Client: What do we have at the outset, and how does the binder sit on its target?

The target sequence is: MTYTVLMVSRGEIVLSDGKRTVRAPGEALSSGVDNGPAFVVYVDSMKYVEPQGDGETIDNATREAVISAITDYFLSRRTTVDFES

The starting design is: NLSEEEREKAERVLFKASMSIDFLKREDEDVEVPPDYLKKIYREMKEMIASGIIGEIFKEYEEEFLSNLTDDQKAFLEQ

Structure prediction before any mutation:
């Protein structure tokens, strides 16, 4: 499964693989340049959202796919992302 | 009268278009929808219109989608 970033805001990132949609809560950071991350994602709070979910916690395979997609998204913008538990 | 496959595809495209419109309308959260994703959804809507599958509803969604884009975003879609 391959997740694509659909939206980034100050407090969340939304992703989809065409079937399921995942909300990744986090915080945008003001130092999003080469020396610091642009965003921190709270990995234990990632959940499926409509249409397929009602706040169901994502499984490990989805977690890995979402982390990869978020990392790739920020790398393409020449910055990084941190993941916190 | 659409096949089940055609209906499911149209529903997926409408869902993605609807979500994108909702994200673009969030003025108070400093929201960014990735430009490449906007381009992908725009192309999918144009394909639905061209194929004749529920073309009128997709034209309405296309109009609303475009009305929420900046001039720079619209220019990017045409590249």
């Amino acid at each position: 499964m391959t997740y694509t970033v659909l939206m980034v805001s100050r407090g969340e990132i939304v992703l989809s693989d065409g079937k399921r949609t995942v909300r990744a809560p986090g915080e945008a950071l003001s130092s999003g340049v080469d020396n610091g991350p642009a965003f921190v994602v709270y990995v234990d709070s990632m959940k499926y959202v409509e249409p397929q979910g009602d706040g169901e916690t994502i499984d490990n395979a989805t977690r890995e796919a979402v982390i990869s997609a978020i990392t790739d998204y920020f790398l393409s913008r020449r910055t990084t992302v941190d993941f916190e538990s | 009268n659409l096949s089940e496959e055609e209906r499911e595809k149209a529903e997926r495209v409408l869902f993605k278009a609807s979500m994108s419109i909702d994200f673009l309308k969030r003025e108070d959260e400093d929201v960014e929808v990735p430009p490449d994703y906007l381009k992908k959804i725009y192309r999918e809507m144009k394909e639905m219109i061209a194929s004749g599958i529920i073309g009128e509803i997709f034209k309405e969604y296309e109009e609303e989608f475009l009305s929420n884009l900046t001039d720079d975003q619209k220019a990017f879609l045409e590249q």

Consultant: The target is immunity protein 74 of a polymorphic toxin system from Pseudomonadota, or possibly one domain of it, and the binder is a 79-residue minibinder. Every structure and outcome we discuss is computed, and none comes from a laboratory measurement.

The binder's first helix lays Phe15 against the target's Pro51, Met19 against Leu6, and Phe23 across the strand residues Leu6, Met7 and Val14. In the loop that follows, Arg26 and Asp30 form salt bridges with the target's Glu12 and Arg10, Val31 rests on Met7, Glu32 pairs its backbone with Val8, and Pro34 contacts Val5, Leu6 and Tyr73. Tyr37, in the binder's second helix, also leans on Leu6.

Client: I'll name substitutions in the binder, and we can compare each step with the best design so far, the baseline. What does Asp36 to Glu do?

Consultant: It is predicted to be tolerated, scoring about level with the baseline. Asp36, in the second helix, has no steady contact, whereas the longer glutamate reaches the target's Arg77 and forms a salt bridge. Exposed charge pairs compete with water, which may be why this one adds nothing evident. Asp36 stays.

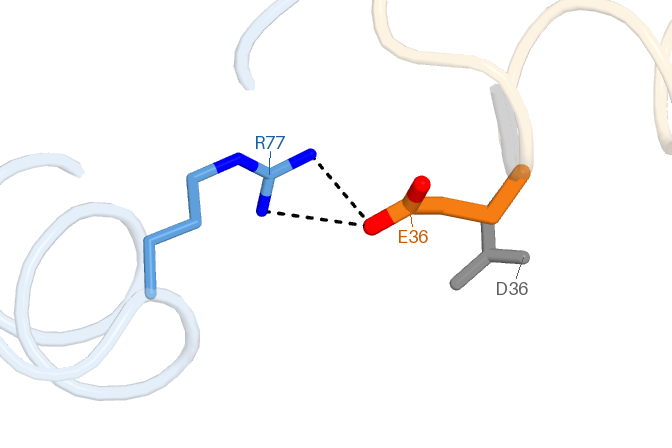
Asp36 to Glu beside the target's Arg77, with the old side chain in gray, the new one in orange and target residues in blue. These views use one predicted model apiece and draw its polar contacts as dashes; the text counts only contacts that most of the models share.

Client: What about Phe23 to Gly together with Glu29 to Asp?

Consultant: Predicted binding is weaker, and the variant has no reliable placement on the target. Glycine removes the ring that covers the target's Leu6, Met7 and Val14, and it also tends to loosen helices. Glu29 only grazes Arg10, so the missing ring is the likelier cause, though the pair cannot be separated.

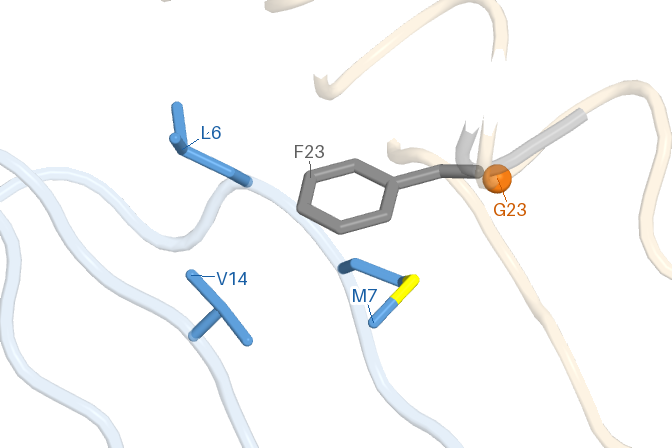
Phe23 to Gly, with the target's Leu6, Met7 and Val14.

Client: And Phe15 to Ile with Val33 to Glu?

Consultant: That pair scores below the baseline, leaving the binding mode uncertain. Isoleucine replaces the flat ring on the target's Pro51 with a shorter, branched side chain. Glutamate brings a charge to a loop position that lightly touches the nonpolar Leu6 and Met7. Either could be responsible.

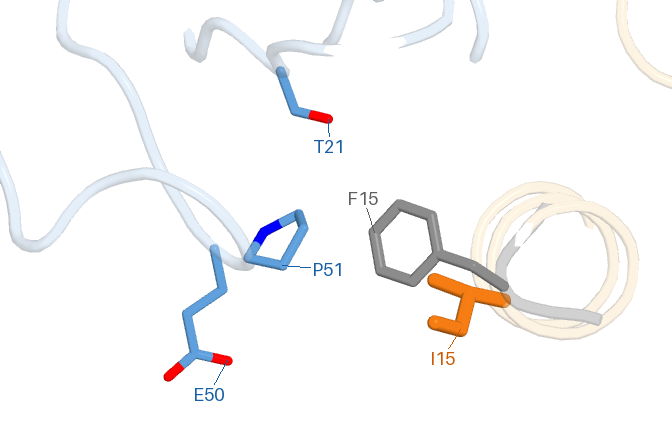
Phe15 to Ile, laid onto the earlier design's pose, with the target's Thr21, Glu50 and Pro51.

Client: How does Glu29 to Asn fare alongside Asp30 to Glu?

Consultant: The variant is predicted to bind more weakly, with no dependable pose. In the baseline, both loop residues lie by the target's Arg10: Glu29 brushes it, while Asp30 packs against it and forms a salt bridge. Losing one charge and lengthening the other side chain may each upset that arrangement.

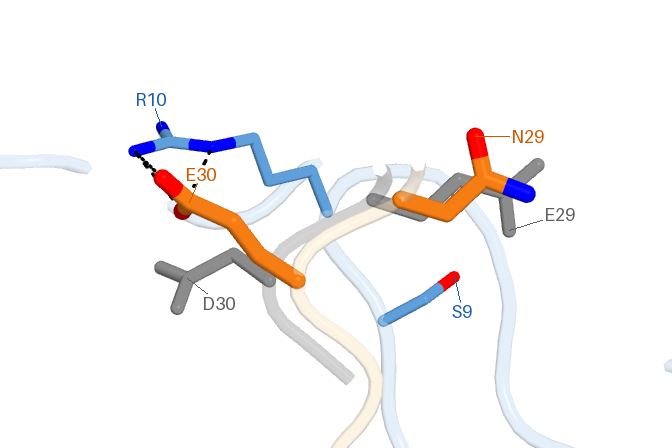
Asp30 to Glu and Glu29 to Asn, with the target's Ser9 and Arg10.

Client: Suppose the only substitution is Asp30 to Leu.

Consultant: It is predicted to be damaging, and the complex can no longer be modelled with confidence. Leucine branches much as aspartate does, but cannot form the salt bridge to the target's Arg10. This suggests that the position needs more than packing, and probably benefits from a short acidic side chain.

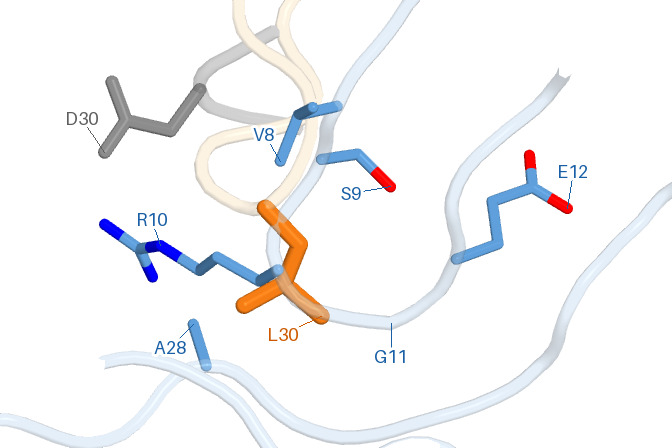
Asp30 to Leu, laid onto the earlier design's pose, near the target's Ser9, Arg10 and Glu12.

Client: What happens with Pro35 to Glu?

Consultant: Predicted binding is weaker here, without a trustworthy pose. Pro35 makes only glancing contact with the target's Arg77, so the contacts offer little explanation. It sits at the start of the binder's second helix, where its rigidity may matter more than a possible charge pair.

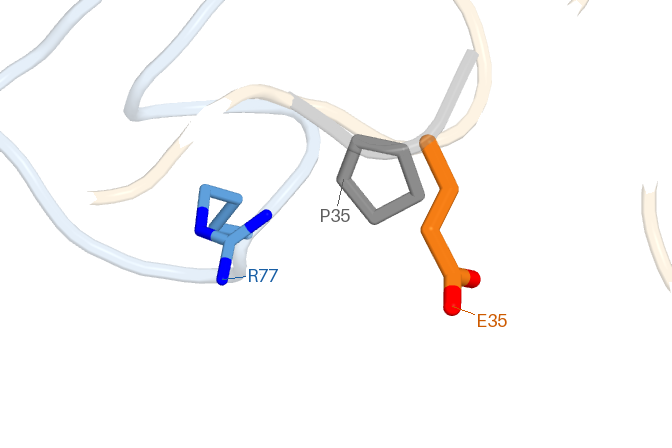
Pro35 to Glu, with the target's Arg77.

Client: And Met19 to Phe?

Consultant: This scores below the baseline, and where the binder sits becomes unclear. Met19 reaches from the first helix to the target's Leu6. Methionine can bend to fit a gap, whereas a rigid ring may crowd the space between the binder's Phe15 and Phe23.

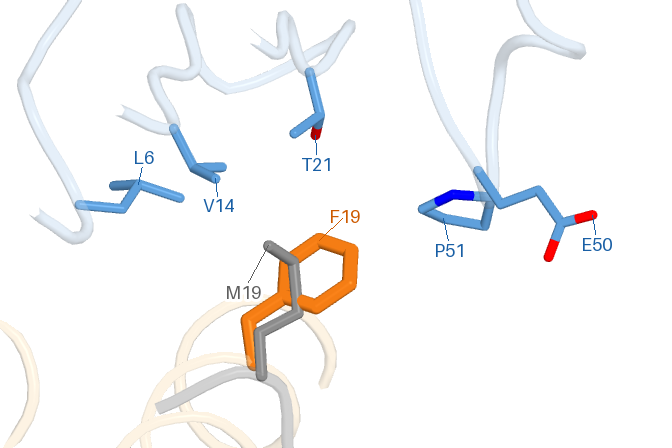
Met19 to Phe, with the target's Leu6, Val14, Thr21, Glu50 and Pro51.

Client: What of Glu29 to Ser combined with Val33 to Ala?

Consultant: Together they are predicted to be damaging, and no convincing pose emerges. Both original residues touch the target only lightly, Glu29 at Arg10 and Val33 at Leu6 and Met7. Smaller side chains might leave the loop less well supported, but neither substitution can be singled out.

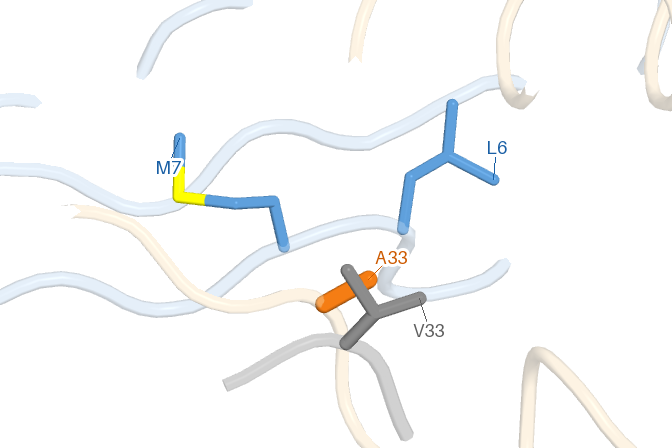
Val33 to Ala, with the target's Leu6 and Met7.

Client: How about Arg12 to Met?

Consultant: Predicted binding is essentially unchanged. Arg12, in the first helix, skims the target's Gly18, and methionine settles against it more fully. Glycine offers little surface to bury, so the extra contact is probably worth little. The starting design remains the baseline.

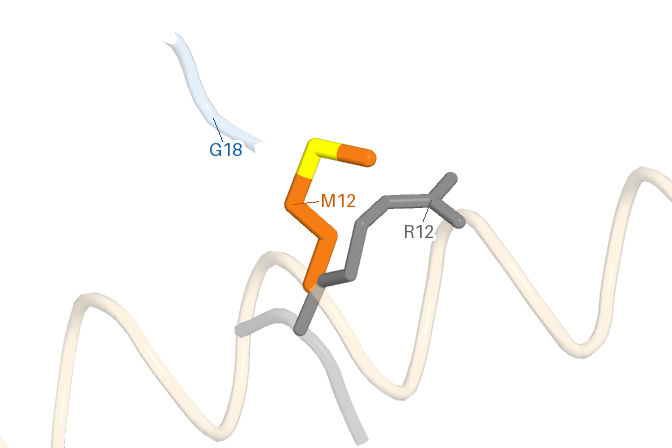
Arg12 to Met, with the target's Gly18.

Client: What does Pro34 to Asn do?

Consultant: Predicted binding is stronger, and this becomes the baseline. Pro34 packs against the target's Val5, Leu6 and Tyr73. Asparagine still packs on Leu6, but also hydrogen bonds to the backbone of Val5 and pairs its own backbone with that of Leu6. Proline has no backbone NH to donate, so a plausible explanation is that the loop can now bond more fully along the target's strand.

The pose shifts as well. The binder's Phe15 gains contact with Val49, and Met19 with Met7 and Val14, while Asp30 stops packing on Arg10 and Val31 leaves Met7.

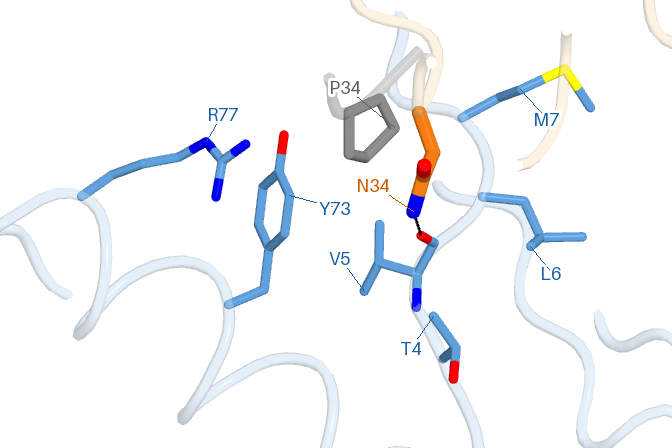
Pro34 to Asn, with the target's Thr4, Val5, Leu6, Met7, Tyr73 and Arg77.

Client: With Asn34 in place, what about Phe23 to Met plus Asp28 to Glu?

Consultant: The pair is predicted to bind more weakly, and its placement is unresolved. In this baseline, Phe23 spreads over the target's Met7, Val8, Ser9, Glu12 and Val14, a patch that a slim, flexible methionine may cover poorly. Asp28 scarcely meets Arg10, but its substitution could contribute too.

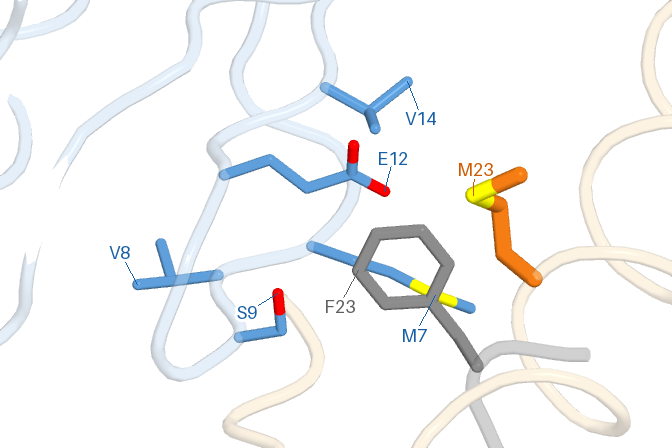
Phe23 to Met, with the target's Met7, Val8, Ser9, Glu12 and Val14.

Client: And Glu32 to Ile?

Consultant: It scores below the baseline. Isoleucine keeps the backbone hydrogen bond to the target's Val8, but loses glutamate's hydrogen bond to Tyr73 and salt bridge with Arg77. Elsewhere, the binder's Met19 comes off Met7, and Phe23 off Val8 and Ser9. The acidic side chain appears to help seat the loop in a way that backbone pairing alone cannot.

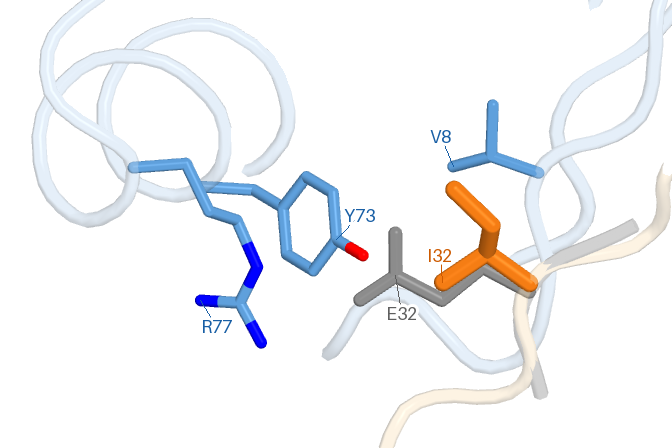
Glu32 to Ile, with the target's Val8, Tyr73 and Arg77.

Client: What about Phe23 to Trp?

Consultant: This is predicted to bind much more tightly, and it is carried forward. Tryptophan lies on the target's Leu6, Met7 and Val14, giving up phenylalanine's contacts with Val8, Ser9 and Glu12. Its larger ring probably covers this nonpolar patch better, which would also fit the poorer showing of the variants containing glycine or methionine here.

In the binder's loop, Glu29 gains a backbone hydrogen bond with Arg10, Asp30 packs on Arg10 again, and Val31 returns to Met7. Met19 loses Met7 and Val14, and Arg26 loses a hydrogen bond to Ser9.

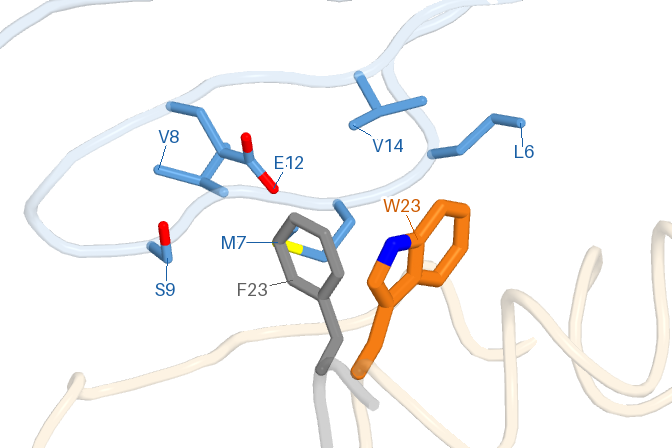
Phe23 to Trp, with the target's Leu6, Met7, Val8, Ser9, Glu12 and Val14.

Client: How do Phe15 to Trp and Tyr37 to Met do together?

Consultant: Predicted binding is far weaker. Phe15 rests on the target's Val49, Glu50 and Pro51. Tryptophan keeps Glu50 and Pro51, trades Val49 for Thr21, and hydrogen bonds to the backbone of Glu50. Met37 retains tyrosine's contact with Leu6 and adds Thr4. These contacts don't account for so large a drop, and either substitution might cause it.

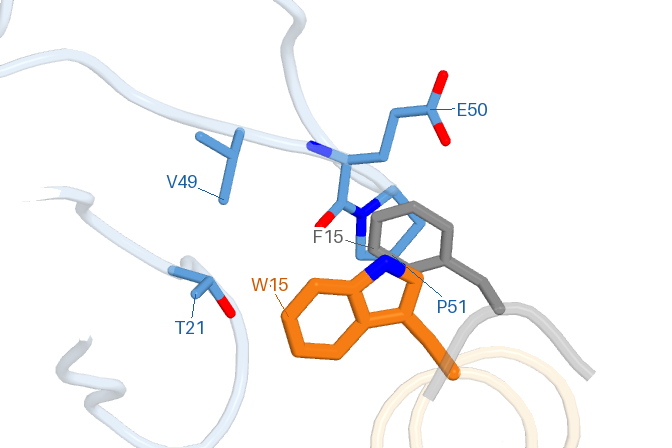
Phe15 to Trp, with the target's Thr21, Val49, Glu50 and Pro51.

Client: What about Gly55 to Ala with Phe76 to Tyr?

Consultant: The combination is predicted to be advantageous, so both join the baseline. They lie in the binder's third and fourth helices, and neither position steadily touches the target before or after. Alanine generally favors a helix more than glycine does, and tyrosine adds a polar hydroxyl. A steadier binder fold is one possibility, but the credit cannot be assigned to either.

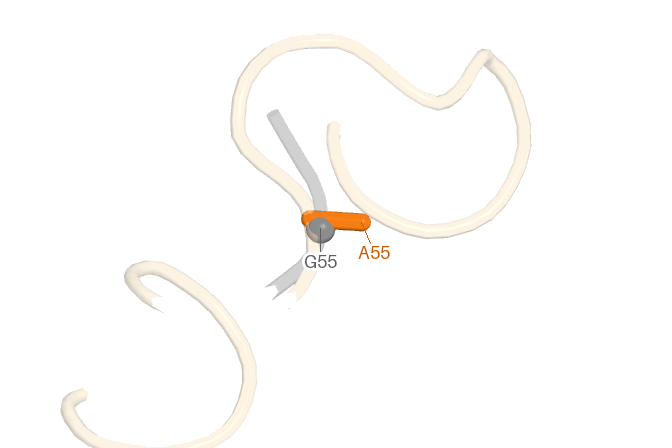
Gly55 to Ala, with no target residue close enough to be drawn.

Client: And Tyr37 to Phe?

Consultant: It is predicted to be tolerated, with no clear gain or loss. Both rings pack against the target's Leu6, which suggests that the hydroxyl contributes little. The baseline keeps Tyr37.

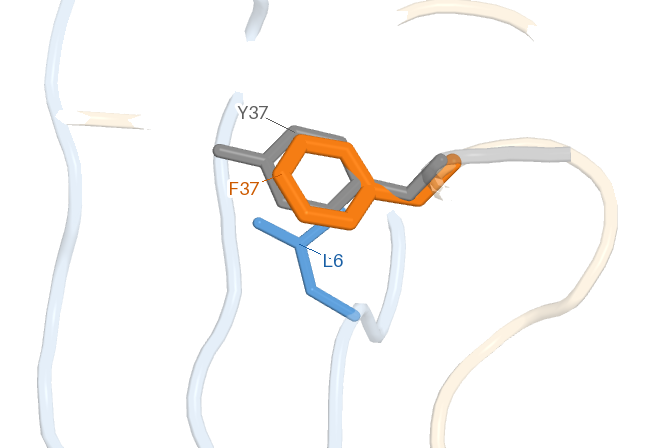
Tyr37 to Phe, with the target's Leu6.

Client: Which design comes out best overall?

Consultant: The one carrying Pro34 to Asn, Phe23 to Trp, Gly55 to Ala and Phe76 to Tyr. It is predicted to bind far more tightly than the starting design, and its interface is modelled with confidence.

Its sequence is: NLSEEEREKAERVLFKASMSIDWLKREDEDVEVNPDYLKKIYREMKEMIASGIIAEIFKEYEEEFLSNLTDDQKAYLEQ

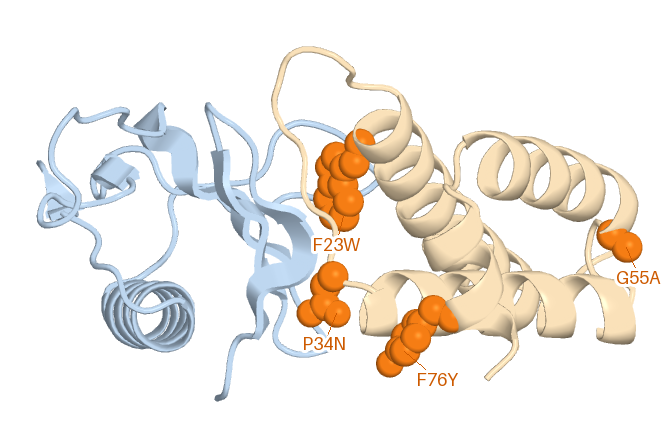
The whole final complex, with the target in pale blue, the binder in pale orange and the side chains that differ from the start as orange spheres.

Client: So what does this target want from a binder?

Consultant: The predictions favor a large aromatic residue over the target's Leu6, Met7 and Val14, with tryptophan the best of those tried at binder position 23. Around it, the binder's Phe15 covers Val49, Glu50 and Pro51, Val31 meets Met7, and either tyrosine or phenylalanine at position 37 serves against Leu6.

They also favor a loop that hydrogen bonds to the target's backbone, through Asn34 at Val5 and Leu6, Glu32 at Val8, and Glu29 at Arg10. Complementary charges accompany these bonds: the binder's Asp30 pairs with Arg10, Glu32 with Arg77, and Arg26 with Glu12.

They argue against swapping the acids at binder positions 30 and 32 for nonpolar residues, putting phenylalanine at 19, or replacing Pro35 with glutamate. Shrinking position 23 and changing Phe15 or Val33 also look risky, though that evidence comes only from paired substitutions. Extra contacts at the rim, as at positions 12 and 36, bring no clear predicted benefit.